Scientist: The target is the B5 domain of the phenylalanine--tRNA ligase beta subunit from Methanospirillum hungatei JF-1.

Target sequence: LSPALRNINVTSCNKLLGTSFSADEIATILKKMRYGAEKSGDSTVSIRIPCYRADIMHEWDVYEDVAIGAGFGNLEA

Starting nanobody, numbered sequentially along the chain: QVQLQESGGGLEQPGGSLRLSCATSGVSYSTHFLGWYRQAPGKQRELVATFLRSGRILYADFVEGRFTISRDNAKNTVYLQMNGLRPEDTAVYYCHAREYDEVDGDVTDYWGQGTQVTVSS

In silico complex, binder last:
């Protein structure tokens, strides 16, 4: 079974987190979290989930890693 | 419908401790953030600590290990143990939940009434 290649919607990620990251910023954050991650459009990031992350099952699981990798200062109320 | 009710605020001296409680109802699979924000006079509301849906925890940098978020699912209660209090921790502390609708991509934020924490010099 090949590693899952997923597309992450930048708008949906920002909406859940209350942030305004660009696709490039999200890709950078996810690389710090050991994903393969590349901008694939203005509102899309293509990701490759690390094989040891069996807990990543839904898109919002990735959004949580964006929050963790970004650190705290960018999460607004 | 998520409902949140804070308690436990009060006046403390620097270095003192308080434990805030938040009684919750309606928390569900759709609840993606559950935790605490604070708002000091003249400032914007800022995140203090939150559980993520996965059970992982985020703390603000200013917490510096002084506060601990916890929960008791049997009591439907979220706590914030605040130690080493400083005058700059003076704020209204709000319990917060964020719900996410995976179908629509919509988020809804729920807030408690707030509980005042005052740390004098």
């Amino acid at each position: 079974l090949s590693p899952a290649l997923r597309n992450i919607n930048v708008t949906s990620c920002n909406k859940l987190l209350g942030t305004s990251f660009s696709a490039d910023e999200i890709a950078t954050i996810l690389k710090k979290m050991r994903y393969g991650a590349e901008k694939s459009g203005d509102s899309t990031v293509s990701i490759r989930i690390p094989c040891y992350r069996a807990d990543i099952m839904h898109e919002w699981d990735v959004y949580e890693d964006v929050a963790i990798g970004a650190g705290f200062g960018n999460l607004e109320a | 419908q998520v409902q949140l009710q804070e308690s436990g605020g009060g006046l403390e001296q620097p270095g003192g401790s308080l434990r805030l409680s938040c009684a919750t109802s309606g928390v569900s699979y759709s609840t993606h953030f559950l935790g605490w924000y604070r708002q000091a006079p003249g400032k914007q509301r800022e995140l203090v600590a939150t559980f993520l849906r996965s059970g992982r925890i985020l703390y603000a940098d200013f917490v510096e290990g002084r506060f601990t978020i916890s929960r008791d699912n049997a009591k439907n209660t979220v706590y914030l143990q605040m130690n080493g209090l400083r005058p700059e921790d003076t704020a209204v502390y709000y319990c917060h939940a964020r719900e996410y609708d995976e179908v629509d991509g919509d988020v809804t934020d729920y807030w408690g009434q707030g509980t005042q924490v005052t740390v004098s010099s």

Colleague: The structures and binding effects are all model predictions, and experiments might show something different.

Scientist: The binder's R56, in CDR2, forms salt bridges with target E64 and D65 and rests against I68. Its Y100, in CDR3, lies against target L16 and W60. Would you expect R56K+Y100W to help it engage the target?

Colleague: No, it should hinder engagement greatly, and no reliable bound structure emerges. Lysine keeps the charge and tryptophan stays aromatic, so the cause is unclear.

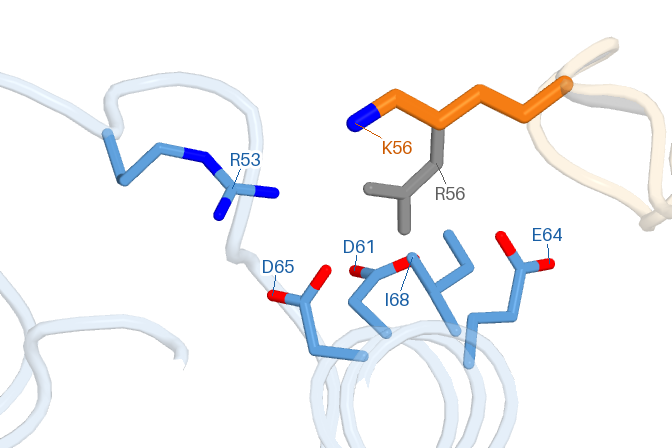
R56K overlaid on the parent's pose near target E64, D65 and I68, with the old side chain gray, the new one orange and target residues blue. Each close-up shows one of several predicted models, with close polar atoms joined by dashes; the text follows the consensus of the predictions, so the two can differ.

Scientist: Binder L58, in CDR2, touches target I68, and the backbone of G105, in CDR3, hydrogen-bonds to target K15. Does L58I+G105L weaken binding?

Colleague: Yes, predicted binding is far weaker, with no dependable placement. Both substitutions could restrict the backbone, but neither can be singled out.

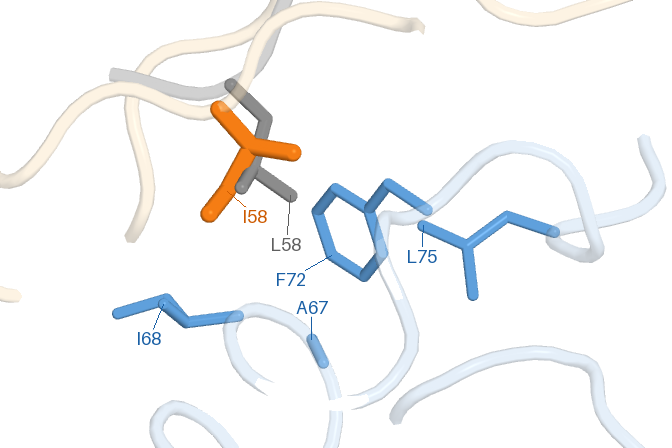
L58I beside target A67, I68, F72 and L75.

Scientist: Binder S28, in CDR1, has no lasting target contact. Might you tell me whether S28T+L58I+Y100W weakens binding?

Colleague: Not weaker, just about equivalent in the prediction. I58 adds target F72 and W100 adds Y63, while T28 still makes no steady contact. Binder D106 loses its salt bridge to target K15, perhaps offsetting the extra packing. The parent sequence stays unchanged.

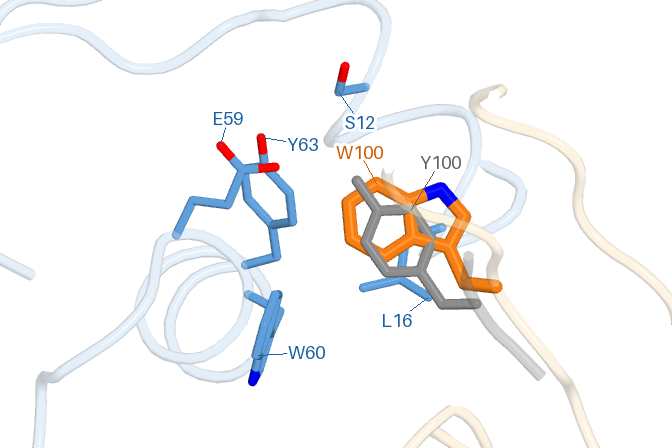
Y100W among target L16, W60 and Y63.

Scientist: In CDR3, binder E102 joins Y100 against target W60, while G105 holds K15. Is Y100N+E102L+G105V expected to keep, gain or lose binding?

Colleague: It is likely to lose binding. N100 and L102 both touch target W60, but position 100 lets go of L16, and V105 only grazes S12, K15 and W60. Small, polar asparagine probably covers this hydrophobic patch poorly, though the other substitutions may contribute.

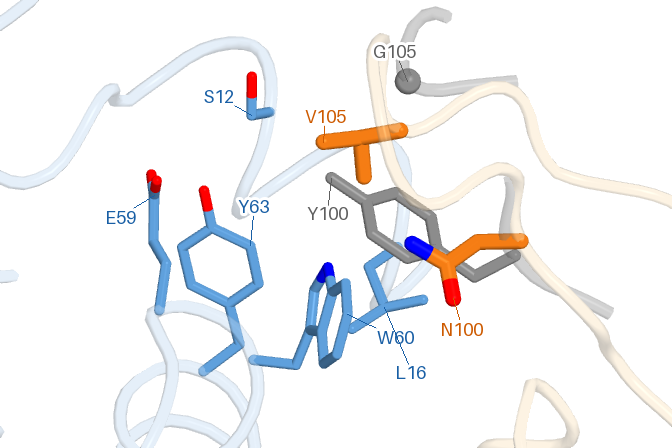
Y100N and G105V near target S12, L16 and W60.

Scientist: Binder S54, in CDR2, hydrogen-bonds to target E64 through both backbone and side chain. Would S54Q+L58P, which also replaces the leucine against target I68, help engagement?

Colleague: No, it should hinder it severely, leaving no credible complex. Glutamine may be too long for serine's close bonds, and proline may distort the strand.

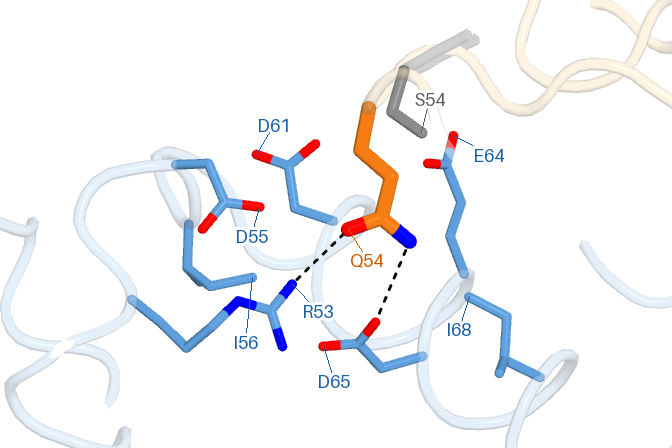
S54Q near target D61, E64 and D65.

Scientist: Binder Y29, in CDR1, makes no steady contact. R98, in CDR3, hydrogen-bonds to the backbone of target L16 and L17 and leans on L16. Does Y29S+R98F weaken binding?

Colleague: Yes, it is predicted to be much weaker, with an uncertain binding position. Phenylalanine cannot donate hydrogen bonds to backbone carbonyls as arginine can, which is a plausible cause.

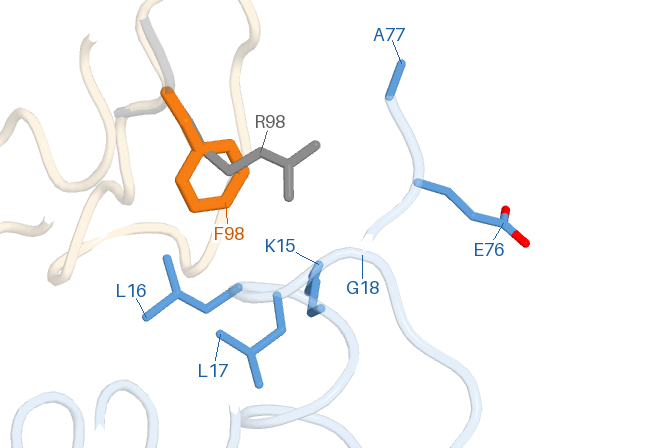
R98F overlaid on the parent's pose near target L16, L17 and G18.

Scientist: Binder L52, in CDR2, sits against target E64 and I68. I wonder whether L52A+R56S+R98Y, which also replaces two contacting arginines, makes a weaker binder.

Colleague: Yes, far weaker by prediction, without a trustworthy pose. Alanine offers less packing, serine cannot form salt bridges, and tyrosine is unlikely to reproduce R98's backbone bonds. Any of these could matter.

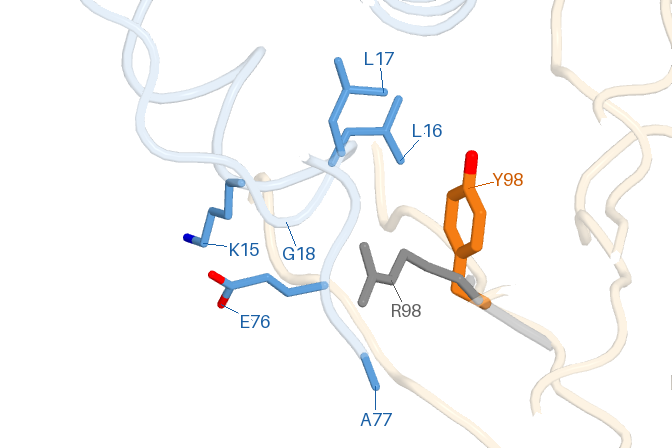
R98Y overlaid on the parent's pose near target K15, L16 and L17.

Scientist: Binder V107, in CDR3, contacts target K15 and L16, near where Y100 lies. Should L52I+Y100L+V107I keep, gain or lose binding?

Colleague: It is likely to lose a great deal, and the model cannot place it confidently. All three remain hydrophobic, so shape may matter, including the flat ring at position 100.

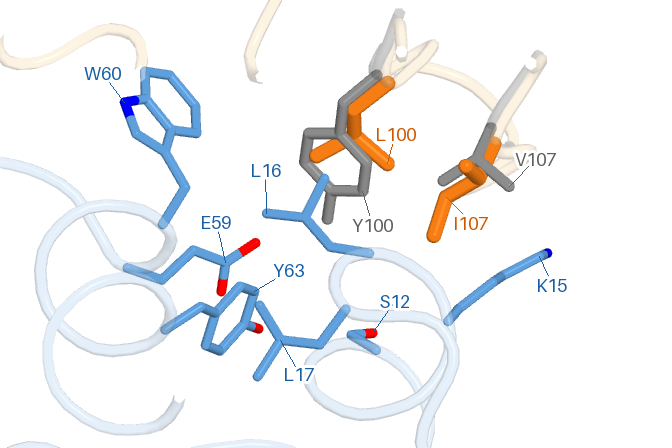
Y100L and V107I overlaid on the parent's pose near target K15, L16 and W60.

Scientist: Binder Y59, in CDR2, only brushes target F72, and G105 has its backbone bond to K15. Would you expect Y59K+G105A to help?

Colleague: No, it should hinder engagement badly, with no convincing docked structure. These modest contacts don't explain so large an effect.

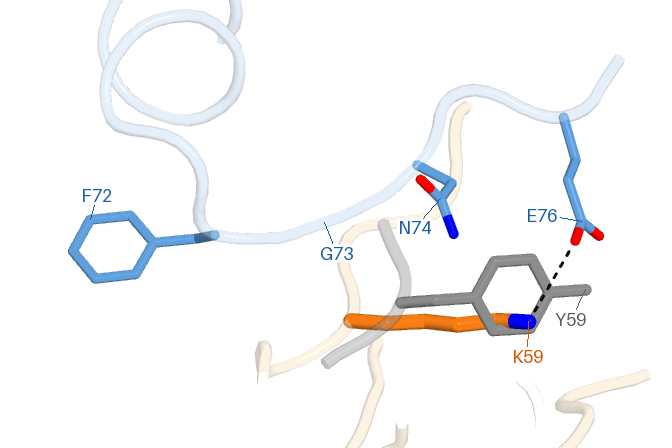
Y59K beside target F72, G73, N74 and E76.

Scientist: Does S54R+Y100F, changing the serine bonded to target E64 and the ring against L16 and W60, weaken binding?

Colleague: Yes, modelled binding is weaker. F100 keeps both contacts. R54 trades the E64 bonds for a salt bridge to target D61, which binder R53 also reaches, and binder Y37 bonds to target L75's backbone. However, binder H32 leaves target L16 and W60, and R56 leaves I68. The new charge pairs seem not to repay the lost fit.

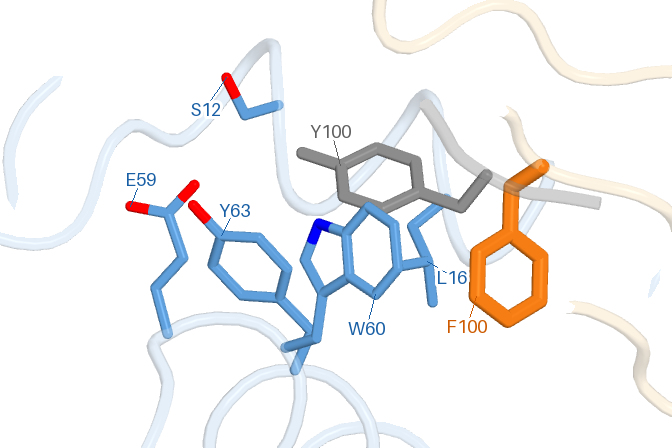
Y100F beside target L16, W60 and Y63.

Scientist: Could you tell me whether R56T+R98Y, replacing the arginines at the target's acidic pair and its L16–L17 backbone, weakens binding?

Colleague: Yes, greatly in the prediction, and no binding mode is well supported. Every variant lacking R98 has fared this way, which suggests it matters, although it never changes alone.

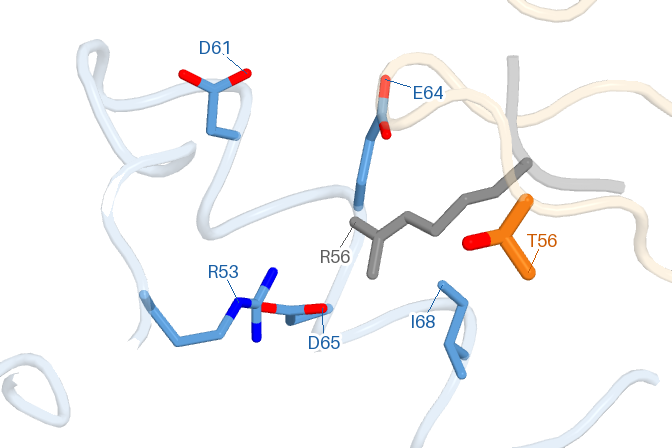
R56T overlaid on the parent's pose near target E64, D65 and I68.

Scientist: Binder Y29 has no steady partner, L58 touches target I68, and Y59 skims F72. Is Y29W+L58V+Y59Q expected to keep, gain or lose binding?

Colleague: It is likely to lose heavily, with its position on the target unresolved. Valine may be too short to pack well, but both tyrosines change too.

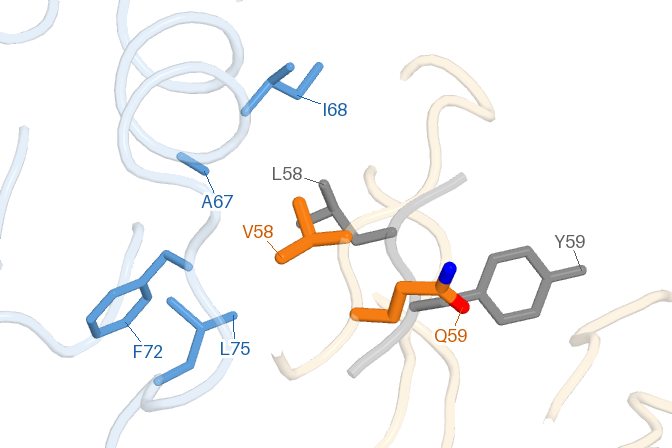
L58V and Y59Q with target A67, I68, F72 and L75.

Scientist: Would S28T+L52F+Y100W help engagement? Binder S28 is free of steady contacts, L52 meets target E64 and I68, and Y100 meets L16 and W60.

Colleague: Yes, it should help, and this becomes the parent sequence. F52 adds target A67, W100 adds Y63, and T28 stays uninvolved. Binder R56 gains a bond to target D61's backbone, while G105 and D106 lose their bonds to target K15. Larger rings probably cover the helices better. S28T+Y100W with L58I was neutral, which points toward F52 without isolating it.

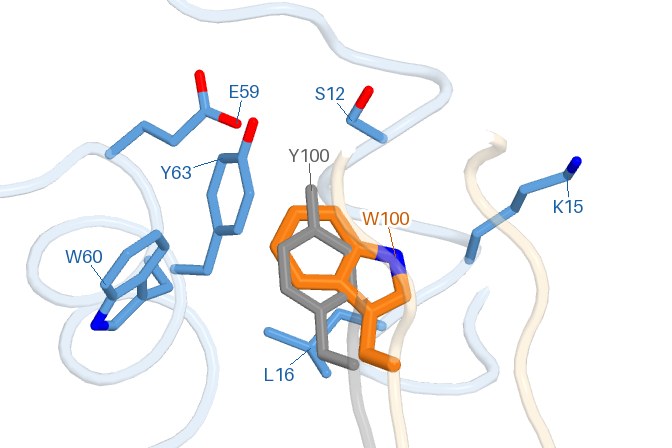
Y100W near target S12, L16, W60 and Y63.

Scientist: Binder F52 now covers target E64, A67 and I68, and R56 engages D61, E64, D65 and I68. Does F52S+R56N weaken binding?

Colleague: Yes, it is computed to be far weaker, with no reliable pose. Removing both the ring and the positive charge probably leaves little to hold this partly hydrophobic, partly acidic helix.

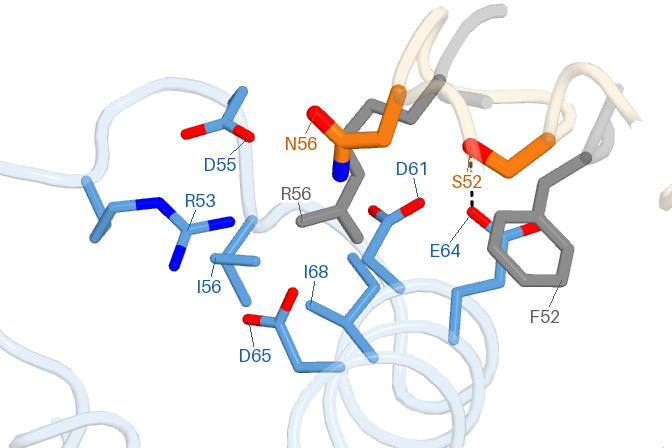
F52S and R56N near target D61, E64, D65 and I68.

Scientist: In this parent, binder G105 hardly reaches target K15. I wonder whether R56K+G105L, also changing the salt-bridging arginine, makes a weaker binder.

Colleague: Not weaker, roughly equivalent as modelled, so it isn't carried forward. K56 preserves both salt bridges and the bond to target D61. L105 and W100 touch target S12, and binder Y37 bonds to L75's backbone, while E102 leaves target W60. Both substitutions appeared in much poorer variants, so their effects apparently depend on the surrounding sequence.

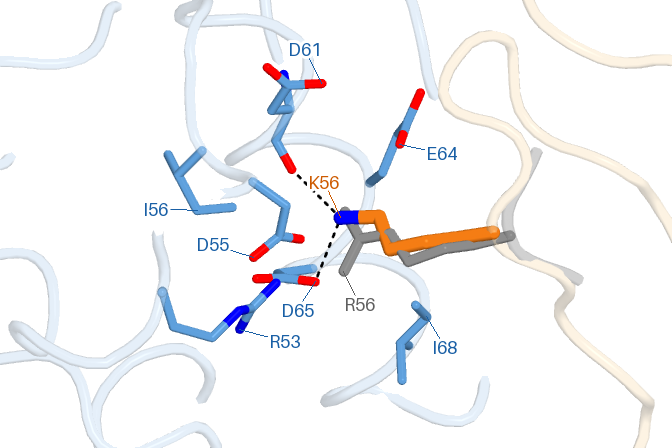
R56K near target D61, E64, D65 and I68.

Scientist: The parent's L58 rests on target A67 and F72, E102 on W60, and R56 pairs with E64 and D65. Should R56K+L58I+E102V keep, gain or lose binding?

Colleague: It is likely to lose substantially, and no confident complex forms. E102V is a suspect, since the other two have each been tolerated, but they have also each accompanied large losses.

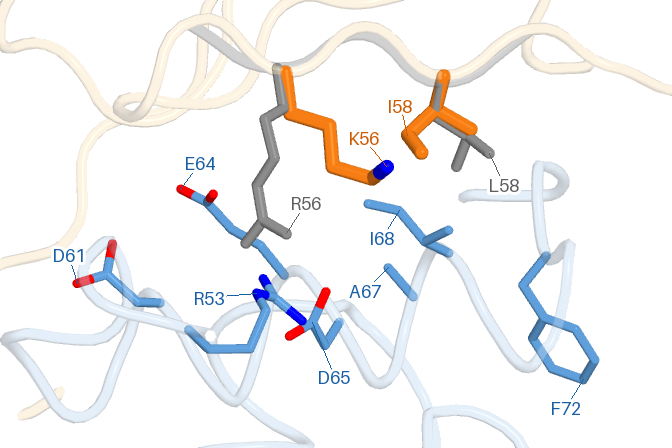
R56K and L58I overlaid on the parent's pose near target E64, D65, I68 and F72.

Scientist: Binder D104, in CDR3, barely meets target K15. Would you expect L58I+D104T, changing it along with the leucine on A67 and F72, to help?

Colleague: Yes, it should help, and both substitutions are kept. I58 contacts target I68 and the loop from F72 to L75. Binder I57 and Y59 form backbone-to-backbone hydrogen bonds with target E76 and N74, respectively. R56 reaches target L75, while framework W111 leaves A77. Isoleucine favors extended strands and may encourage this pairing here, though its mixed history argues against a general benefit. T104 still only grazes target K15, but could contribute indirectly.

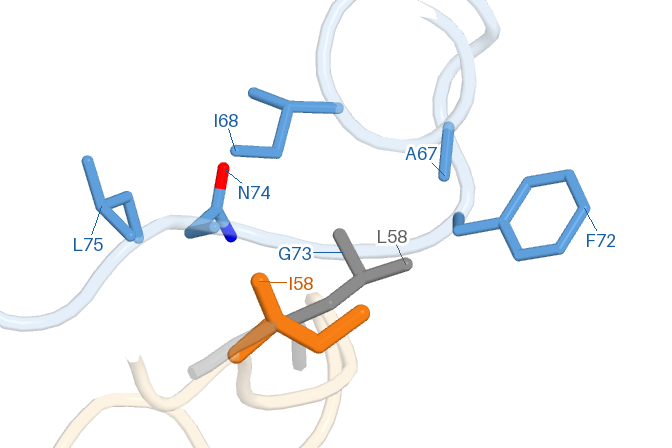
L58I beside target I68, F72, G73, N74 and L75.

Scientist: Which design is best overall?

Colleague: That one, carrying S28T+L52F+L58I+Y100W+D104T. It is predicted to bind far better than the start, with a confidently modelled interface.

Final sequence: QVQLQESGGGLEQPGGSLRLSCATSGVTYSTHFLGWYRQAPGKQRELVATFFRSGRIIYADFVEGRFTISRDNAKNTVYLQMNGLRPEDTAVYYCHAREWDEVTGDVTDYWGQGTQVTVSS

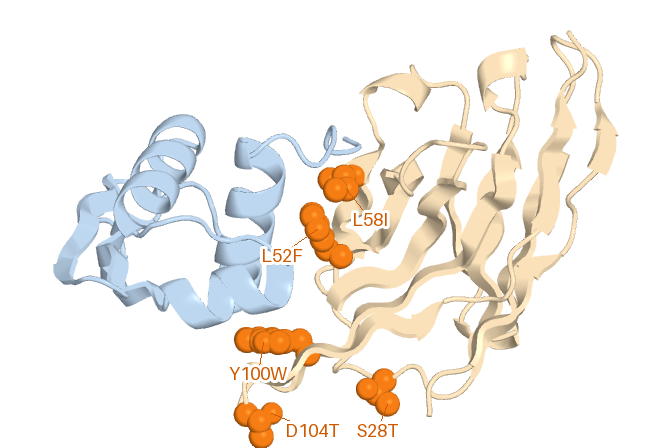
The final complex, with the target pale blue, the binder pale orange and side chains differing from the start as orange spheres.

Scientist: What does this target want from a binder?

Colleague: The predictions favor a large aromatic at binder position 100, with tryptophan covering target S12, L16, W60 and Y63, supported by H32 and E102. Alongside it, they favor R98 for bonding to the target's L16–L17 backbone.

In CDR2, they favor phenylalanine at 52 against target E64 and I68, a small hydrogen-bonding serine at 54 for E64, and a positive charge at 56 for E64 and D65, with lysine only sometimes replacing arginine. A hydrophobic residue at 58, isoleucine in this setting, suits the target's F72–L75 loop, while binder I57 and Y59 pair with the target backbone.

They disfavor small residues at 52, uncharged ones at 56, long ones at 54, proline at 58, aromatics at 98, nonaromatics at 100 and replacement of Y59. Every variant combines substitutions, so these preferences are inferences, and even conservative changes depend on their company.